Substitutions in a nanobody against a Bacillales cupin type-2 domain-containing protein

The target is a cupin type-2 domain-containing protein from Bacillales: MRSVHLNWFTTDEQFKFFIQYGRHEEDMYVHRHADFSELVIVLHGNATHIVNTEESFIKKGDVFVINGTTSHGYKDPHEFRICNIMYKPEMLESAGPEFKRSNGY

The starting nanobody, numbered sequentially and not by an antibody scheme, is: EVQLVESGGGLVQPGGSLRLSCTASGMISKFYLMGWYRQAPGNQRELAATIINDAVSLYADSVKGRFTISRDKNTVYLQMNSLKPEDTAVYYCHLIQVLEAISEEQYWGQGTQVTVSS

Here is the predicted structure of the unmutated complex.
């Protein structure tokens, strides 16, 4: 069950982020985030992560960041559970341009 | 049960610096967000900075470039430079630990006063 806690968003012009839990039993098509970045924590299981066109194996304990312009998806999930932490990319200190060039977690 | 111990507040003149620290004990997950919220008199508590699992550091616009959050094991530091009177507030350490059972636990420190006064 995804969870969004309003007490983290009660301050309007402040630093905002959302925590969302996901359980994926089926493939998630490659998609893009229009105006936010996410940090993903793999809580359980494994899957194949597709970042733009590159595939990699991800498993419990892996942590990675997807910036707002990067497309990604999941395939072949096996008891795959994650925590997504979503935030506005302008809140990062100096990291944004570097990530676009690397796509690197 | 997680306990948070804060220190480092105080009185400082505009342009000065302070370093806050917060040590967490009793954590059961390696996945967490830990950071600082602040509350000035008459205002709502607002996020100042947070560090997410040593991967990402996020800042409110009002402190970006002046505050730096960092972590060493179970201790998180907030280096506050170029302090302004509007930075005067009680600063609260905040921790969210993310549990495998798709749940989270939220903890707050007691608060430490930062006063920037001419």
């Amino acid at each position: 069950m995804r969870s969004v806690h309003l007490n983290w968003f009660t301050t309007d012009e402040q630093f905002k982020f959302f925590i969302q839990y996901g359980r994926h039993e089926e493939d998630m098509y490659v998609h893009r985030h229009a105006d936010f970045s996410e940090l993903v924590i793999v809580l359980h299981g494994n899957a194949t992560h597709i970042v733009n066109t590159e595939e990699s194996f991800i498993k419990k304990g892996d942590v990675f960041v997807i910036n707002g312009t990067t497309s990604h998806g999941y395939k072949d999930p096996h008891e795959f559970r994650i925590c997504n932490i979503m935030y506005k990319p302008e809140m990062l200190e100096s990291a944004g341009p570097e990530f676009k060039r690397s796509n690197g977690y | 049960e997680v306990q948070l111990v804060e220190s480092g507040g105080g009185l400082v003149q505009p342009g000065g610096s302070l370093r806050l620290s917060c040590t967490a004990s009793g954590m059961i997950s390696k996945f967490y967000l830990m950071g600082w919220y602040r509350q000035a008199p008459g205002n709502q508590r607002e996020l100042a900075a947070t560090i997410i699992n040593d991967a990402v550091s996020l800042y409110a616009d009002s402190v970006k470039g002046r505050f730096t959050i960092s972590r060493d094991k179970n201790t998180v530091y907030l280096q506050m430079n170029s302090l302004k009177p509007e930075d005067t507030a009680v600063y609260y350490c905040h921790l969210i630990q993310v549990l495998e059972a798709i749940s989270e636990e939220q903890y707050w420190g007691q608060g430490t006063q930062v006063t920037v006064s001419s």

All structures and binding outcomes here are computed predictions, not measurements.

The first candidate, I102F, is set against the starting design as the reference, and its predicted binding is about the same. In the binder's CDR3, Ile102 rests against target Tyr21. The larger Phe keeps that contact and also reaches target Gly22, Arg23, Leu43 and Arg81, while binder Leu33 loses target Ile19. Covering more of this arginine-bearing patch with a nonpolar ring apparently adds little, and the reference stays.

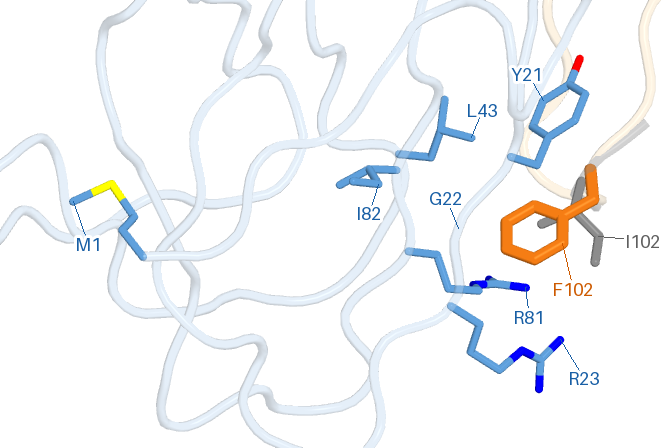
I102F with the old side chain in gray, the new one in orange and target residues, including Tyr21, Arg23, Leu43 and Arg81, in blue. Throughout, dashed lines are the polar contacts of just the one model drawn; only those that persist from model to model count as bonds in the text.

With L58D, the binder is predicted to bind far less tightly. Leu58 in CDR2 sits against target Tyr87, Met91 and Leu92, a hydrophobic patch where burying a carboxylate would probably be costly. The candidate cannot be placed reliably on the target, so that explanation rests on the old contacts alone.

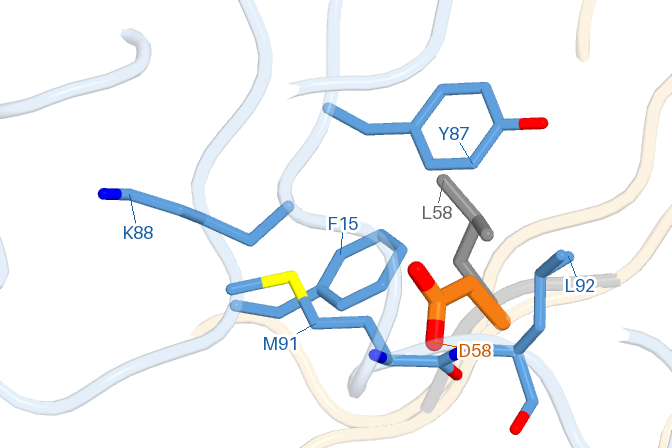
L58D laid onto the reference pose, near target Tyr87, Met91 and Leu92.

Making V98P and L99H together appears to compromise modelled binding. In CDR3, Val98 contacts target Tyr21 and Cys83, while Leu99 only grazes target Tyr21 and Leu43. No dependable bound arrangement emerges for the candidate. Proline could distort the loop and histidine adds polarity, but the loss cannot be assigned to either, and both are dropped.

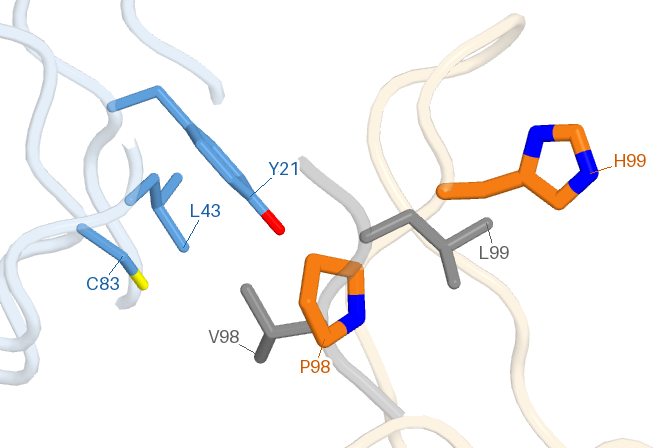
V98P and L99H laid onto the reference pose, near target Tyr21, Leu43 and Cys83.

I102E is computed to be an affinity-enhancing substitution. Glu102 preserves the contact that Ile made with target Tyr21, and it also lies along target Arg81 and forms a salt bridge with it. Binder Leu33 again loses target Ile19. Since the extra bulk of Phe made no clear difference, complementary charge is the likely benefit. This candidate becomes the reference.

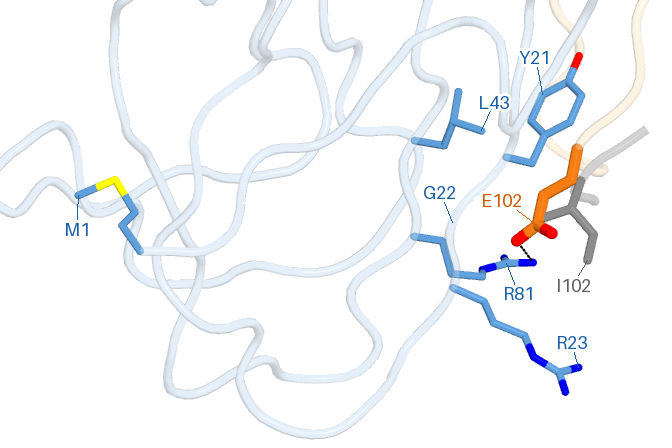
I102E beside target Tyr21, Arg23, Leu43 and Arg81.

The A55R candidate is compared with the new reference, and the two are indistinguishable in predicted binding. Ala55 in CDR2 hardly reaches target Leu39, whereas Arg lies against it and hydrogen bonds to the backbone of target Val63. The cost of ordering a long, flexible side chain may cancel those gains. The reference is unchanged.

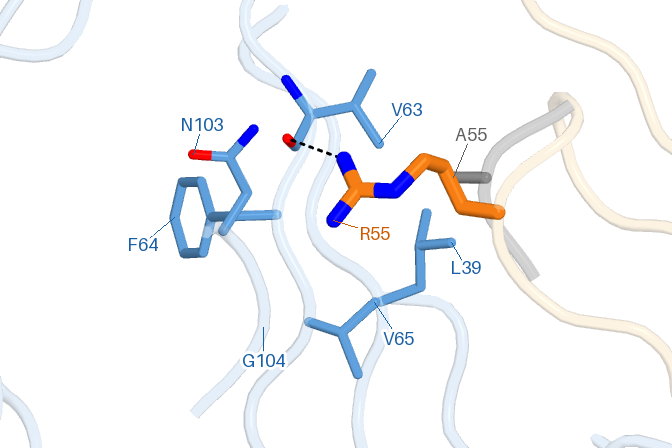
A55R beside target Leu39, Val63, Phe64 and Val65.

With N53V, the binder is expected to hold the target more tightly. Asn53 in CDR2 only brushes target Val63, while Val makes a proper contact with it. The target's strands are hydrophobic here, so a small branched hydrocarbon plausibly suits them better than an amide that needs water or hydrogen-bond partners. N53V joins I102E in the reference.

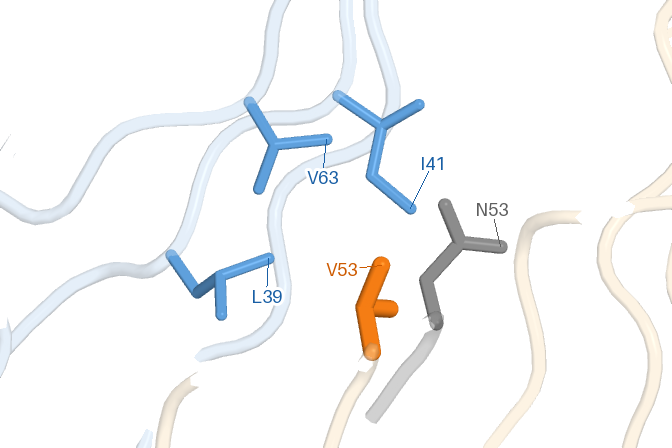
N53V facing target Leu39, Ile41 and Val63.

Combining A55R with V98I appears to boost predicted binding. Binder Arg55 lies against target Leu39 and Val63, where Ala had only a faint contact with Leu39. In CDR3, Val98 touches target Cys83 in this reference, and the longer Ile adds target Ile19 and Ile41. Fuller hydrophobic packing at 98 is a tempting explanation, since A55R alone was neutral. However, that comparison preceded N53V, and V98I is not tested alone, so the credit belongs to the pair. Both are carried forward.

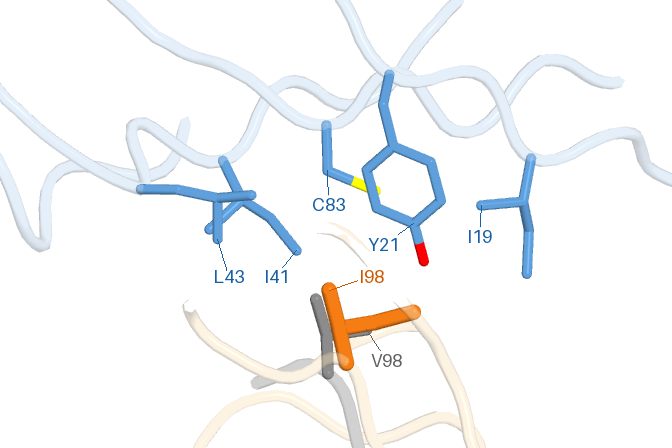
V98I among target Ile19, Tyr21, Ile41, Leu43 and Cys83.

In the modelled complex, V56Y is an affinity-reducing substitution. Val56 in CDR2 contacts target Tyr87, but Tyr instead reaches target Leu39, Val65 and Leu92. Binder Ser57 gains a backbone hydrogen bond with target Glu93, and binder Leu58 gains target Leu92. Meanwhile, binder Val53 loses target Leu39 and Val63, and binder Arg55 also loses Leu39. The large ring seems to make its contacts at the expense of useful neighbors, so Val56 stays.

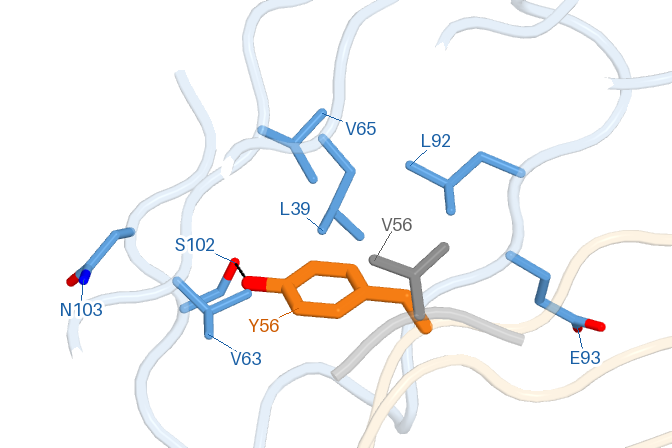
V56Y near target Leu39, Val63, Val65, Leu92 and Glu93.

The candidate carrying L33F and E104D is set against the reference, and its predicted binding is inferior. In CDR1, Phe33 keeps Leu's contacts with target Phe17 and Ile85 and adds target Ile19. In CDR3, Asp104 hydrogen bonds to target Tyr21 as Glu did. Binder Glu102 gains target Leu43, but binder Val53 and Ile98 lose target Leu39 and Ile41, respectively. The ring may crowd the interface, or the shorter acid may strain the loop. These effects cannot be separated, and neither substitution is kept.

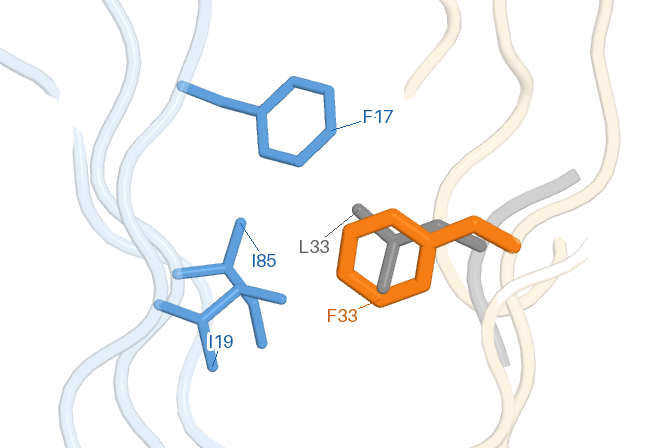
L33F against target Phe17, Ile19 and Ile85.

With S103K, the binder is predicted to bind about as tightly as before. This CDR3 residue hydrogen bonds to target Tyr21 through its backbone, which Lys does just as Ser did. The new side chain finds no partner, probably explaining the lack of effect, and Ser103 remains.

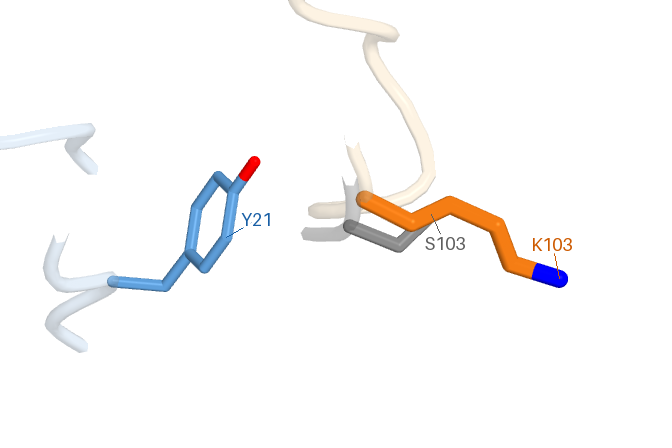
S103K next to target Tyr21.

S103N appears to be neutral for computed binding. Asn retains the backbone hydrogen bond to target Tyr21, and binder Glu100 picks up a backbone hydrogen bond to target His44 without evident benefit. Ser, Lys and Asn performing alike suggests that the main chain does the work at 103. The reference stays.

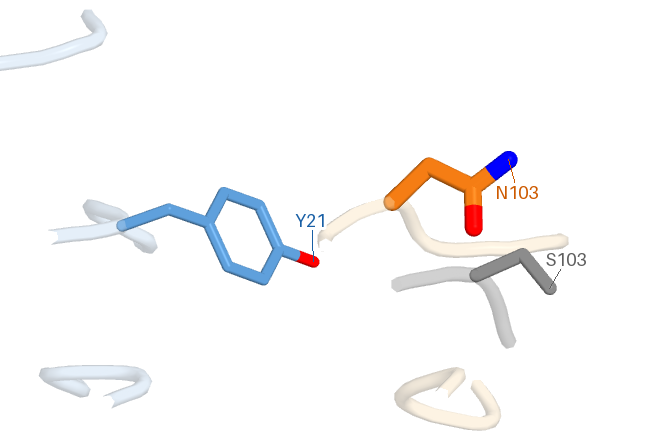
S103N next to target Tyr21.

E102K is predicted to reduce affinity. In the current reference, binder Glu102 lies against target Tyr21, Arg23 and Arg81 and forms salt bridges with the arginines. Lys keeps only Tyr21 and puts a positive charge near Arg23, and binder Glu104 loses its hydrogen bonding to target Tyr21. Binder Ile98 gains target Tyr21, and binder Glu100 gains target Leu43 and a salt bridge to Arg81, but these do not compensate. Taken with Ile and Phe, this points to charge as the deciding property at 102, and Glu is retained.

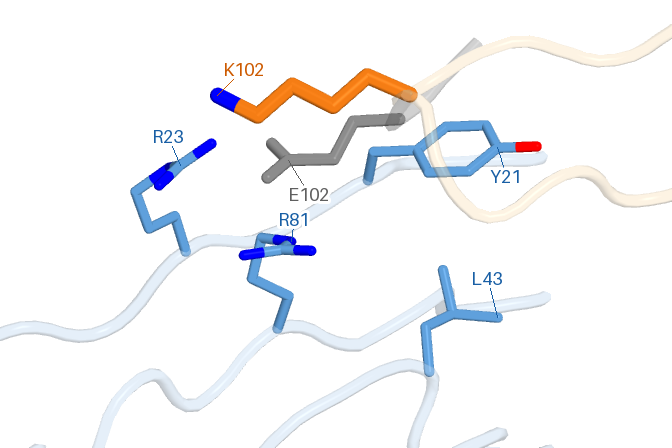
E102K beside target Tyr21, Arg23, Leu43 and Arg81.

When the candidate with T50V and L58P is compared with the reference, its modelled binding is weaker. Both positions are in CDR2. Val50 makes firmer contact with target Phe17 than Thr did, but Pro58 gives up Leu's contacts with target Phe17, Tyr87 and Met91 and merely skims target Leu92. The binder shifts on the target: its Tyr59 loses a backbone hydrogen bond with target Met91 and contact with target Glu93, and its Val53 loses target Leu39. Proline is the likelier culprit, given its restricted backbone and the L58D result, but it is not isolated here. Both are dropped.

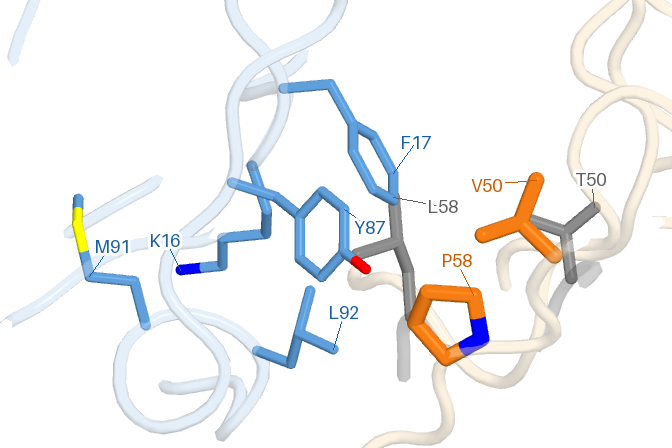
L58P and T50V near target Lys16, Phe17, Tyr87, Met91 and Leu92.

With A101G, the binder is expected to bind roughly as tightly as the reference. Neither Ala nor Gly at this CDR3 position makes a lasting contact with the target, and any added loop flexibility seems to matter little. Ala101 stays.

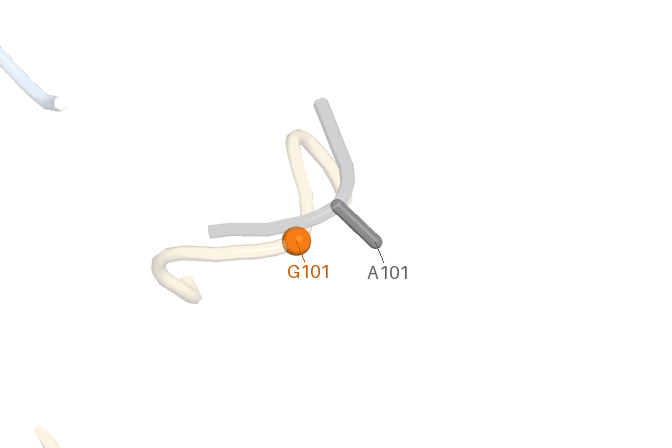
A101G, with no target residue close enough to be drawn.

F31G appears to compromise predicted binding. Phe31 in CDR1 covers target Ile41, Gly61 and Val63, whereas Gly has only a marginal contact with Ile41. Binder Val53, Arg55 and Glu102 also lose packing against target Leu39, Val63 and Arg81, respectively, although binder Glu100 gains a backbone hydrogen bond to Arg81. The ring probably both buries hydrophobic surface and steadies the neighboring loops, and Phe31 is kept.

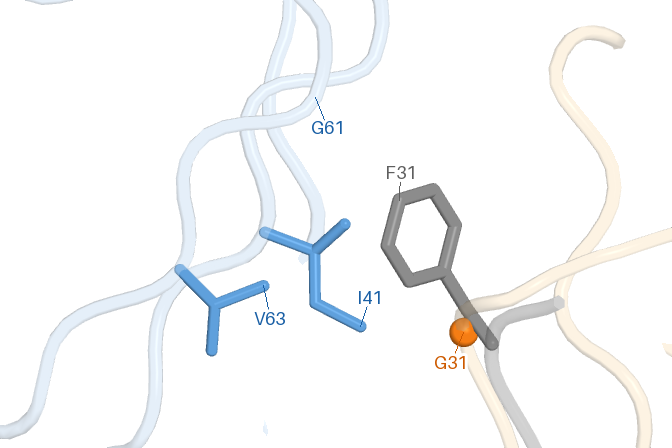
F31G facing target Ile41, Gly61 and Val63.

L99M is computed to be an affinity-neutral substitution. Leu and Met at this CDR3 position both just graze target Leu43, so exchanging one peripheral hydrophobic side chain for another plausibly changes little. Binder Glu102 loses some packing against target Arg81 without a clear penalty. The reference is unchanged.

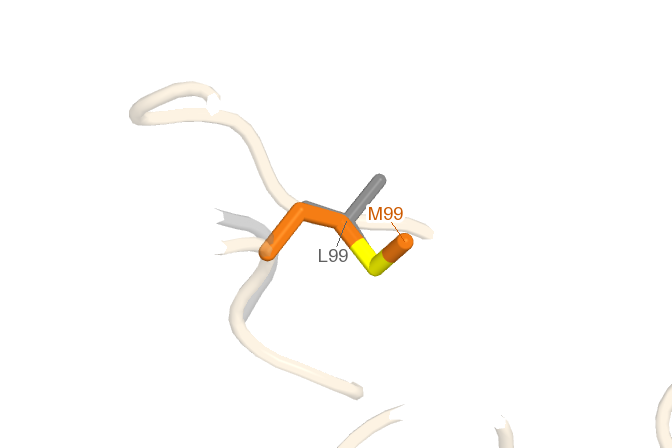
L99M, with no target residue near enough to be shown.

The best design overall carries N53V, A55R, V98I and I102E. Its predicted binding is far better than that of the start, and its interface is modelled with moderate confidence. Its sequence is: EVQLVESGGGLVQPGGSLRLSCTASGMISKFYLMGWYRQAPGNQRELAATIIVDRVSLYADSVKGRFTISRDKNTVYLQMNSLKPEDTAVYYCHLIQILEAESEEQYWGQGTQVTVSS

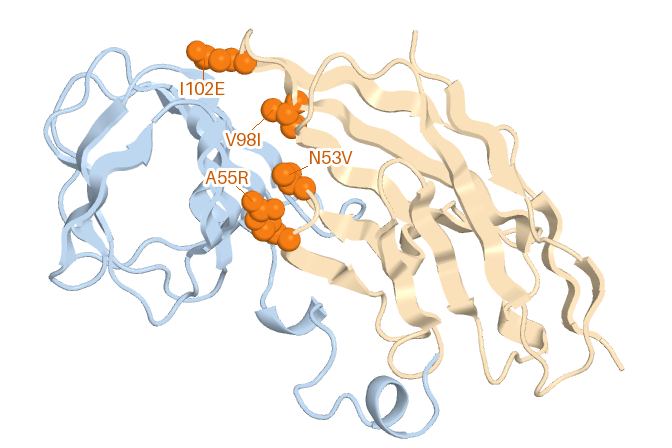
The whole final complex, with the target in pale blue, the binder in pale orange and the side chains that differ from the start as orange spheres.

The predictions favor a binder that covers the target's hydrophobic strands with well-fitted nonpolar side chains. That means a large residue such as Phe at binder position 31 over target Ile41, Gly61 and Val63, and Val at 53 against target Leu39, Ile41 and Val63. Binder Leu33, Ile52 and Ile96 extend the coverage toward target Phe17, Ile19 and Ile85. Binder Ile98, against target Ile19, Ile41 and Cys83, is favored in combination with binder Arg55. Position 58 suits Leu, which meets target Phe17, Tyr87 and Met91 beside the backbone hydrogen bond made by binder Tyr59.

In CDR3, the predictions favor an acid at 102 facing target Arg23 and Arg81. It is accompanied by a salt bridge from binder Glu100 to target Lys60 and by hydrogen bonds from binder Ser103 and Glu104 to target Tyr21. Binder positions 99, 101 and 103 tolerate the substitutions tried but gain nothing from them.

On the same predictions, the things to avoid in the binder are a positive charge at 102, an acid at 58, removal of the side chain at 31 and a bulky ring at 56, along with the pairs V98P with L99H, T50V with L58P, and L33F with E104D. Extra contacts alone are a poor guide: the favored side chains match the local chemistry of the target and leave their neighbors room to pack.